# Shaping a nanobody against a DUF1330 protein

The target, a DUF1330 domain-containing protein from Chloroflexota: MEPHAQGSDTGKTAYLVGDIEVTDPEKYGEYASGVPETVAAYGGKYLVRGVSGEVLEGLWQPNRLVVLEFESMERAKAWYDSPEYADLKKIRQNASIGNLIFADGA

The starting binder, a nanobody (VHH): QVQLVESGGGLVQPGGSLRLSCAASGFTLNGNDVNWYRQVPGQGLEWVTSILSDGLALYADSVKGRFTVSRDNPKSTVSLQMNSLKPEDTGVYYCMAIEFSGIPTSHWGQGTQVTVSS

Structure prediction before any mutation:
């Protein structure tokens, strides 16, 4: 079969998973108010937004959780590296401690 | 059908107070963040304050200590109490809500004028 018959030719949904500790609330508000439009511009959706999770087991004590869904890893990375997000990324990095990853969906 | 409307603007002397209101119809503010911006003469649009869906209130340095934002989710309203107003606070104040179901969508009000002048 041609490439379009391979399962890997259909893009996998991609996710950003983040745990954000706000260290400068005054600056963080500017980020929080502006970032959703940049996510929307790249077709992203918020699945979990800014809430602490209920800890079931283990040592992880999350602060503000975020889960974004993008139609592909290419779109997710394009958003993260985009001109639209660039200034807001700097604000977030200066106003918080973040642990952020991208992960492929199943 | 979806609408945000600001109210409460006006003319006030320096040191005075105003209370702005932002009311939503056609959608709920529950579960959504609400932001206030202002357009100050001679400057671009400036973020002023946000109240997040979980009730966390965040303020720009220029207004911290003078402004208080609060929400009333049953009424789908957000209020901005502005105390100790300065001429530098003069501008058009906009509320903006971001609806997070699906692709995020921003809803803007048309603005309310605040003028701080003797």
């Amino acid at each position: 079969m041609e490439p379009h018959a391979q399962g890997s030719d259909t893009g996998k949904t991609a996710y950003l998973v983040g745990d954000i500790e706000v260290t400068d609330p005054e600056k963080y508000g500017e980020y929080a108010s502006g970032v959703p439009e940049t996510v929307a511009a790249y077709g992203g959706k918020y699945l979990v937004r800014g809430v602490s999770g209920e800890v079931l087991e283990g040592l992880w004590q999350p602060n503000r959780l975020v889960v974004l869904e993008f139609e592909s890893m290419e779109r997710a990375k394009a958003w993260y590296d985009s001109p639209e997000y660039a200034d807001l990324k700097k604000i977030r990095q200066n106003a918080s401690i973040g642990n952020l990853i991208f992960a492929d969906g199943a | 059908q979806v609408q945000l409307v600001e109210s409460g603007g006006g003319l006030v002397q320096p040191g005075g107070s105003l209370r702005l209101s932002c009311a939503a119809s056609g959608f709920t503010l529950n579960g959504n963040d609400v932001n206030w911006y202002r357009q100050v003469p001679g400057q671009g649009l400036e973020w002023v304050t946000s109240i997040l869906s979980d009730g966390l209130a965040l303020y720009a340095d220029s207004v911290k200590g003078r402004f208080t934002v609060s929400r009333d989710n049953p009424k789908s309203t957000v209020s901005l109490q502005m105390n100790s107003l300065k001429p530098e606070d003069t501008g058009v104040y906009y509320c903006m809500a971001i609806e997070f179901s699906g692709i995020p969508t921003s809803h803007w009000g048309q603005g309310t004028q605040v003028t701080v002048s003797s």

Residues are numbered sequentially along each chain, without an antibody numbering scheme. The site combines a helical stretch of the target, from P25 to A40, with strands bearing Y46, R49 and R64. The binder meets it with all three CDR loops and some framework residues.

All structures and binding effects here are model predictions, and experiments might show something different. Each candidate is built from and compared with the current lead, initially the starting binder.

## Candidate 1

Does D54R+F100M strengthen the binder's hold on the target? No, predicted binding gets much weaker. In the lead, CDR2's D54 forms a salt bridge with target R64, and CDR3's F100 rests against target P36, Y46 and R49. The variant has no reliable placement. Arginine facing arginine could repel, though the two replacements are not tested separately.

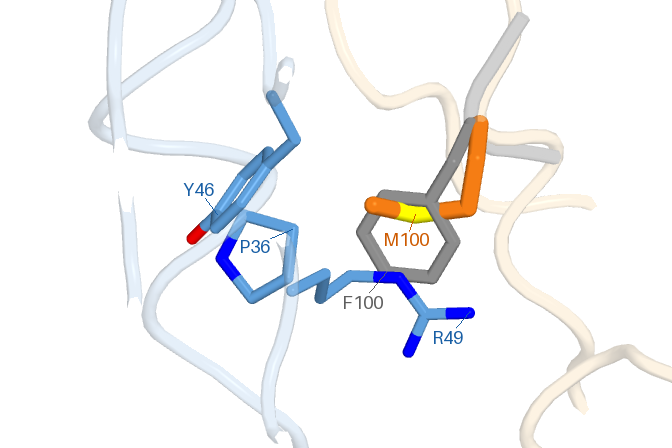
F100M overlaid on the lead's pose near target P36, Y46 and R49, with the old side chain gray, the new one orange and target residues blue. The close-ups each come from a single predicted structure, whose polar contacts are dashed; some don't hold up in repeat predictions, and the text doesn't count them.

## Candidate 2

Is D33N+L58I+Y59L a weaker or stronger partner? Much weaker, the model suggests, and its position is uncertain. Neutralizing CDR1's D33 forfeits a salt bridge with target R49. In CDR2, L58 lies against target P25, Y28 and G29, while Y59 only grazes E26. Lost charge or altered packing could be responsible.

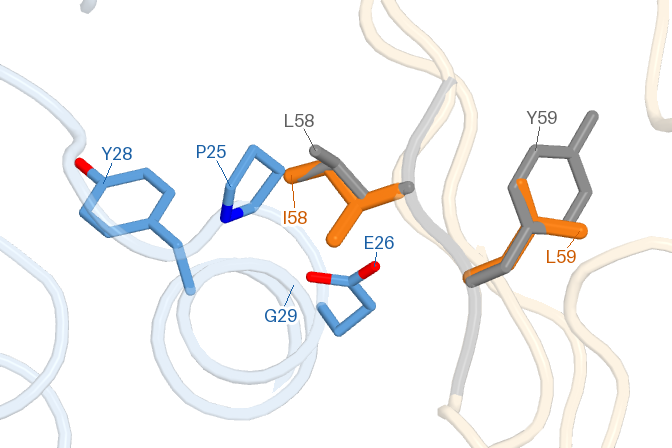
L58I+Y59L overlaid on the lead's pose near target P25, E26, Y28 and G29.

## Candidate 3

If F100Y+G102L were made, would it lose grip? Yes, its grip is predicted to loosen greatly. Tyrosine meets target P36, Y46 and R49 as phenylalanine does, and CDR3 position 102 still just brushes target K45. These contacts do not explain the drop.

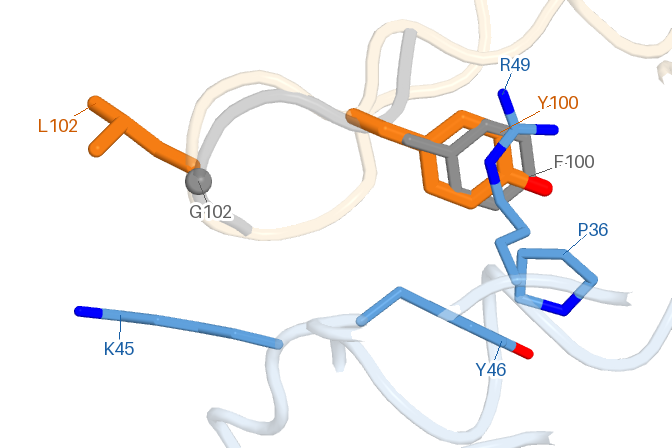
F100Y+G102L with target P36, K45, Y46 and R49.

## Candidate 4

Suppose someone swapped in N32T+D54S. Would that be an upgrade? No, a large predicted downgrade, with no dependable pose. CDR1's N32 has only marginal contact with target R49, so the likelier cause is that serine cannot keep D54's salt bridge to target R64.

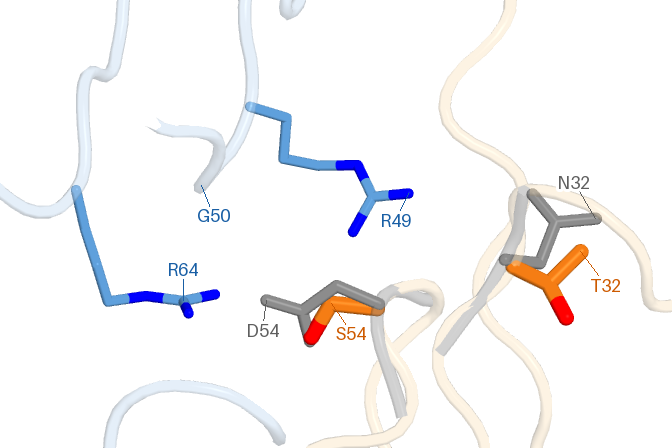
N32T+D54S overlaid on the lead's pose near target R49, G50 and R64.

## Candidate 5

Is F100L+G102A+S106F predicted to be the better binder? No, it is predicted far worse, and the model cannot place it firmly. These CDR3 replacements remove the ring against target P36, Y46 and R49, restrict a glycine near target K45, and add bulk at 106, which has no steady contact in the lead. Their individual effects are unclear.

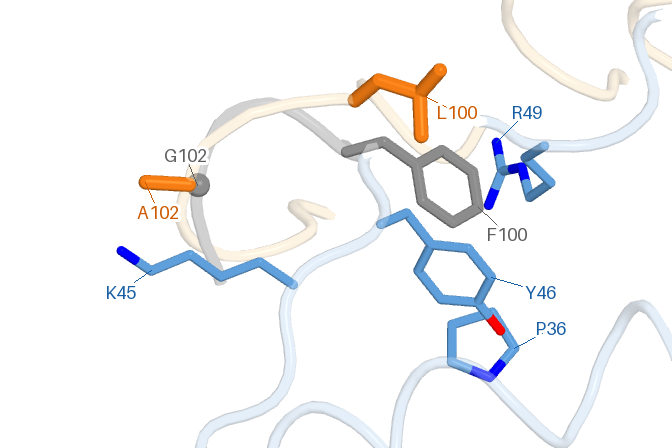
F100L+G102A with target P36, K45, Y46 and R49.

## Candidate 6

Is binding lower or higher after F100L alone? Far lower in the prediction, again without a settled pose. In this background, the smaller leucine apparently cannot stand in for phenylalanine against target P36, Y46 and R49.

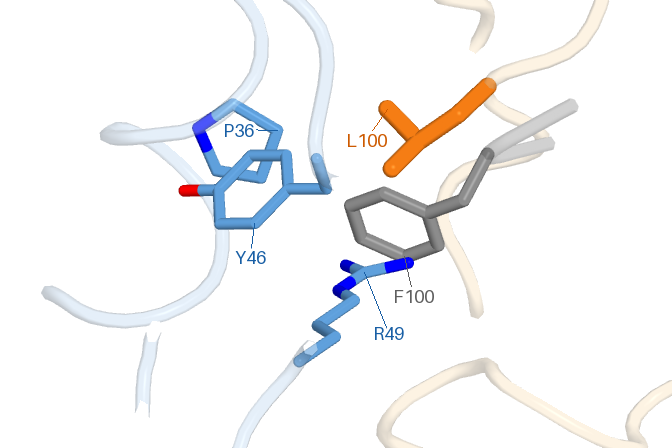
F100L with target P36, Y46 and R49.

## Candidate 7

Does S50G+D54E+P104Y strengthen the hold? No, modelled binding weakens sharply, and the pose is unresolved. In the lead, CDR2's S50 skims target G29 and S33, and CDR3's P104 nestles against target P36, A40 and Y46. Glutamate keeps D54's charge but may overshoot target R64, while tyrosine may crowd proline's place.

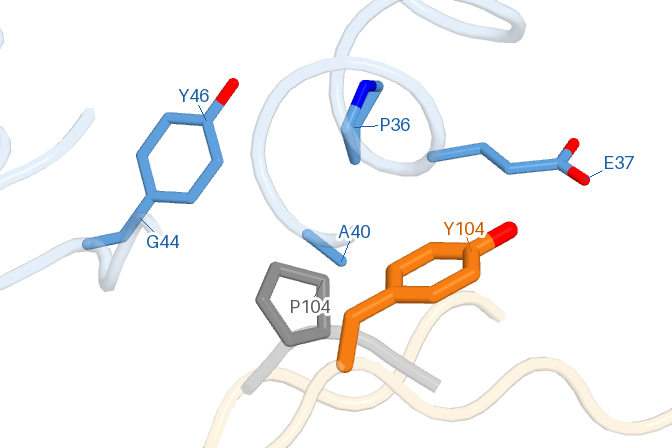
P104Y with target P36, E37, A40, G44 and Y46.

## Candidate 8

Is G31N+L58Y a weaker or stronger partner? Stronger, by the model's estimate, and it becomes the current lead. CDR1's G31 hydrogen-bonds to target R49 through its backbone, and asparagine also bonds to that arginine. Y58 covers target P25, Y28 and G29 as leucine does. Its broad ring may fit that patch better, but neither replacement can claim the gain alone.

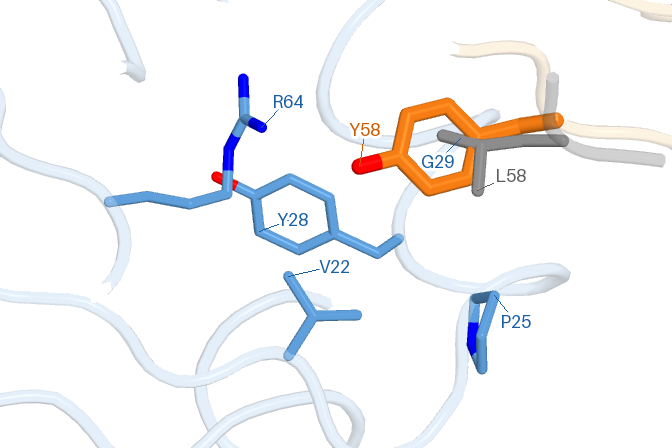
L58Y with target V22, P25, Y28, G29 and R64.

## Candidate 9

If P104K were made, would it lose grip? Yes, a severe loss is predicted, with no trustworthy placement. Proline stiffens CDR3 and offers a compact, nonpolar surface to target P36, A40 and Y46. A long, charged lysine probably serves neither role.

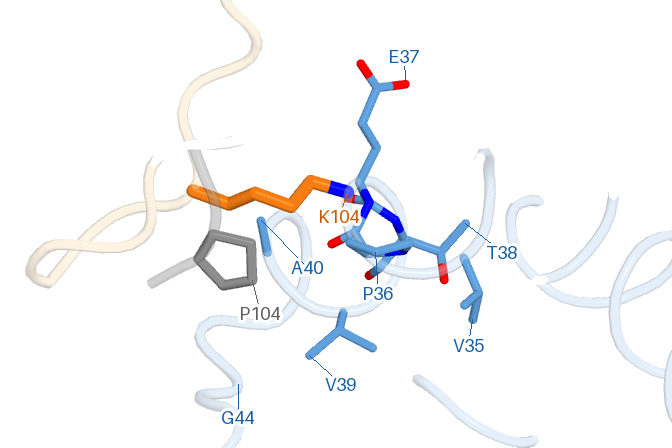
P104K overlaid on the lead's pose near target V35 through A40, and G44.

## Candidate 10

Suppose someone swapped in P104R. Would that be an upgrade? No, a steep computed downgrade, also without a clear pose. Arginine's failure supports the inference that the patch around target P36, A40 and Y46 prefers a small, rigid partner.

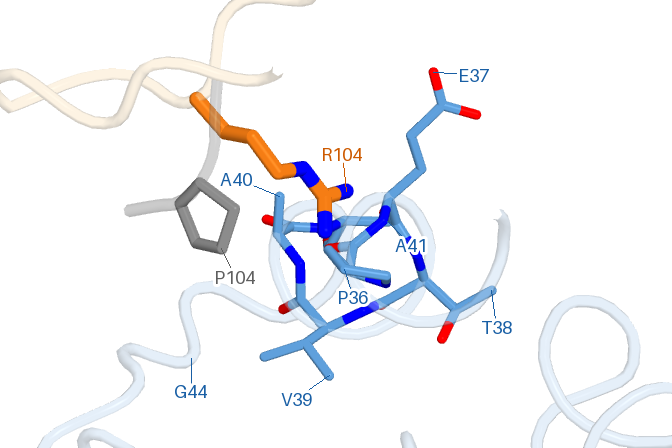
P104R overlaid on the lead's pose near target P36 through A41, and G44.

## Candidate 11

Is G102Q+S106R predicted to be the better binder? No, far worse, and its placement is doubtful. The lead's G102 and S106 make only glancing contact with target K45 and E37, respectively, which explains little. CDR3 may need glycine's freedom to bend.

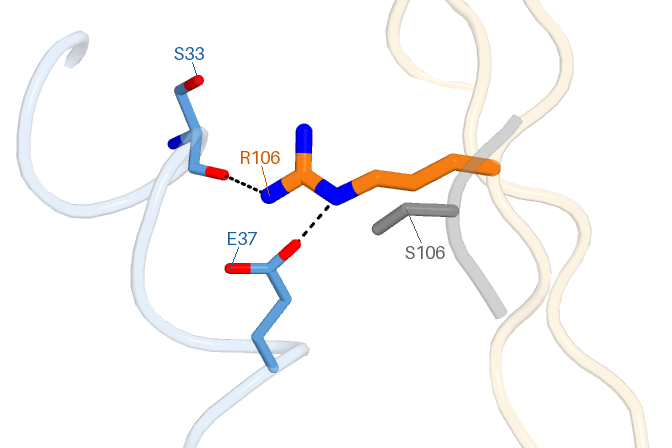
S106R with target S33 and E37.

## Candidate 12

Is binding lower or higher after F100R+G102L+I103Q? Much lower, the model predicts, with no convincing pose. Arginine brings positive charge near target R49, the glycine near target K45 is lost again, and glutamine replaces the nonpolar I103 lying against target A40, G43 and K45. Any of these could hurt.

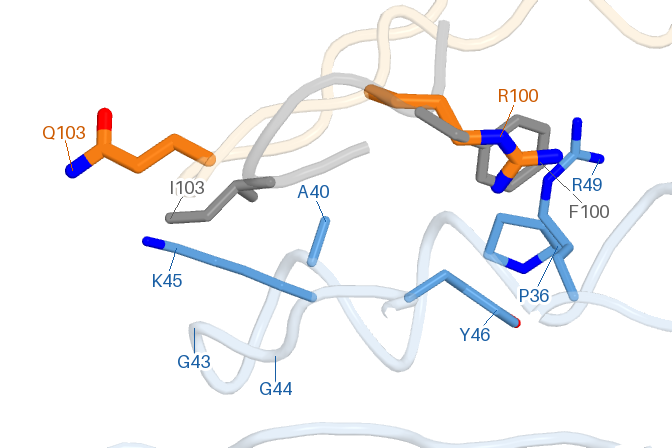
F100R+I103Q overlaid on the lead's pose near target P36, A40, G43, G44, K45, Y46 and R49.

## Candidate 13

Does N31Q strengthen the hold? No, predicted binding stays roughly where it is, and the current lead keeps N31. Asparagine's hydrogen bond to target R49 gives way to one from glutamine's backbone, suggesting that the exact side chain matters little here.

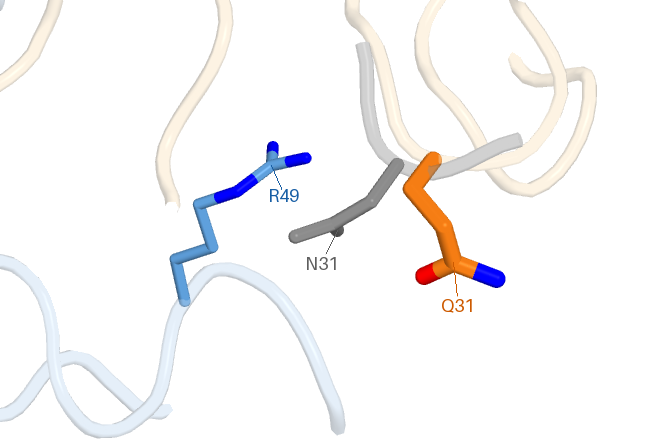
N31Q with target R49.

## Candidate 14

Is S50N a weaker or stronger partner? It is predicted stronger and becomes the current lead. Serine only skims target G29 and S33, whereas asparagine hydrogen-bonds to the backbone of G29. Glycine leaves the target helix accessible there, and the longer amide probably helps by reaching it.

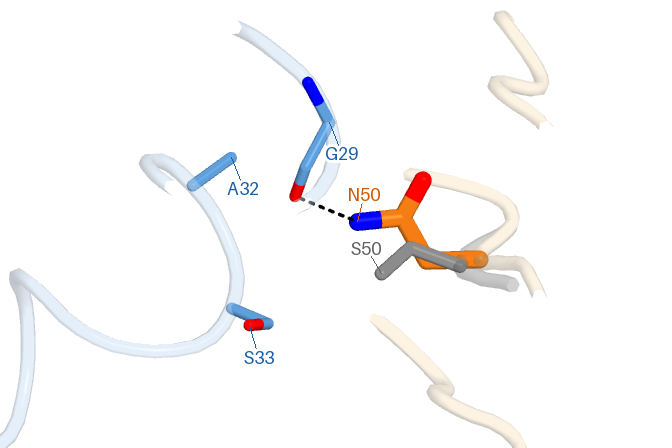
S50N with target G29, A32 and S33.

## Candidate 15

If G55D+L56A+F100L were made, would it lose grip? No, its modelled grip tightens, and all three replacements join the current lead. In CDR2, position 55 still has no steady contact and 56 still grazes target R64. L100 keeps target Y46 and R49 but loses P36. Binder L52 now packs against target A32 and binder D54 against target G50, while binder S53 loses its hydrogen bond to R49.

F100L alone is very costly in candidate 6, so its effect seems to depend on context. A resettled CDR2 or the replacements adopted since then may accommodate it.

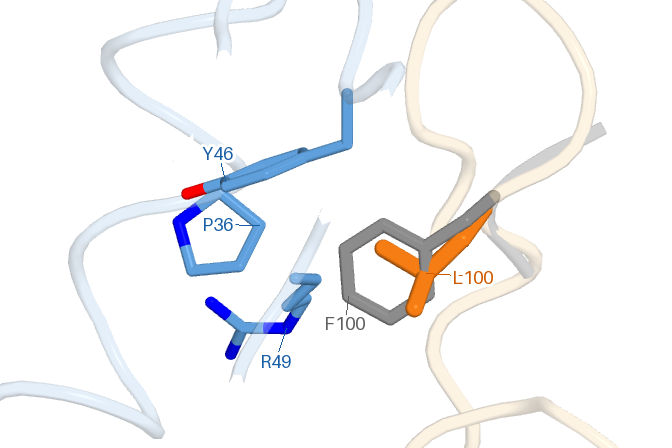
F100L with target P36, Y46 and R49.

## Candidate 16

Suppose someone swapped in Y58I. Would that be an upgrade? No, a major predicted downgrade that leaves the pose uncertain. Isoleucine branches close to the backbone and may cover target P25, Y28 and G29 less well than tyrosine or leucine. It also appears in the unsuccessful candidate 2.

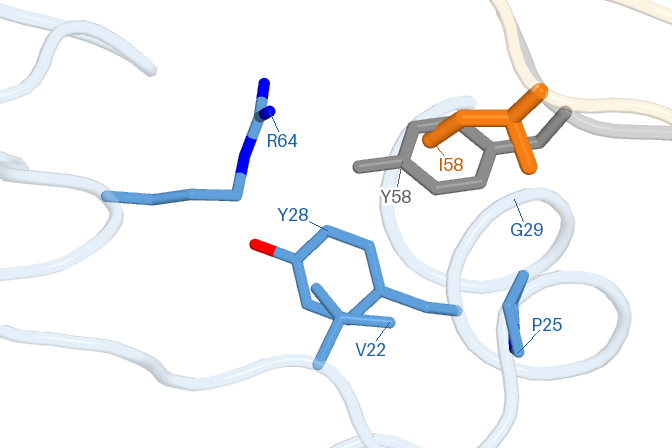
Y58I with target V22, P25, Y28, G29 and R64.

## What this target wants

The best design is candidate 15, carrying G31N+S50N+G55D+L56A+L58Y+F100L. It is predicted to bind far better than the start, with a confidently modelled interface.

Its sequence: QVQLVESGGGLVQPGGSLRLSCAASGFTLNNNDVNWYRQVPGQGLEWVTNILSDDAAYYADSVKGRFTVSRDNPKSTVSLQMNSLKPEDTGVYYCMAIELSGIPTSHWGQGTQVTVSS

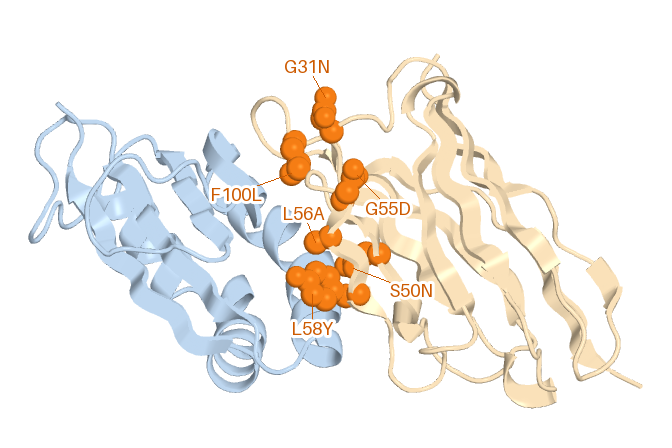
The final complex, with the target pale blue, the binder pale orange and side chains that differ from the start as orange spheres.

Along the target helix, the predictions favor a broad ring at binder 58 and an amide at binder 50 that reaches target G29's backbone. Binder W47, N35, Y37, L52 and D61 also contact this stretch, though none is varied here.

They favor keeping binder D33 and D54 opposite target R49 and R64, although these aspartates are only ever replaced in combinations. In CDR3, the nonpolar I98, L100, I103 and P104 cover the target surface from P36 to R49. Position 100 takes phenylalanine or, in the final background, leucine.

The predictions argue most directly against lysine or arginine at binder 104 and isoleucine at 58. Replacing binder G102 also looks risky, since every combination that does so fares badly.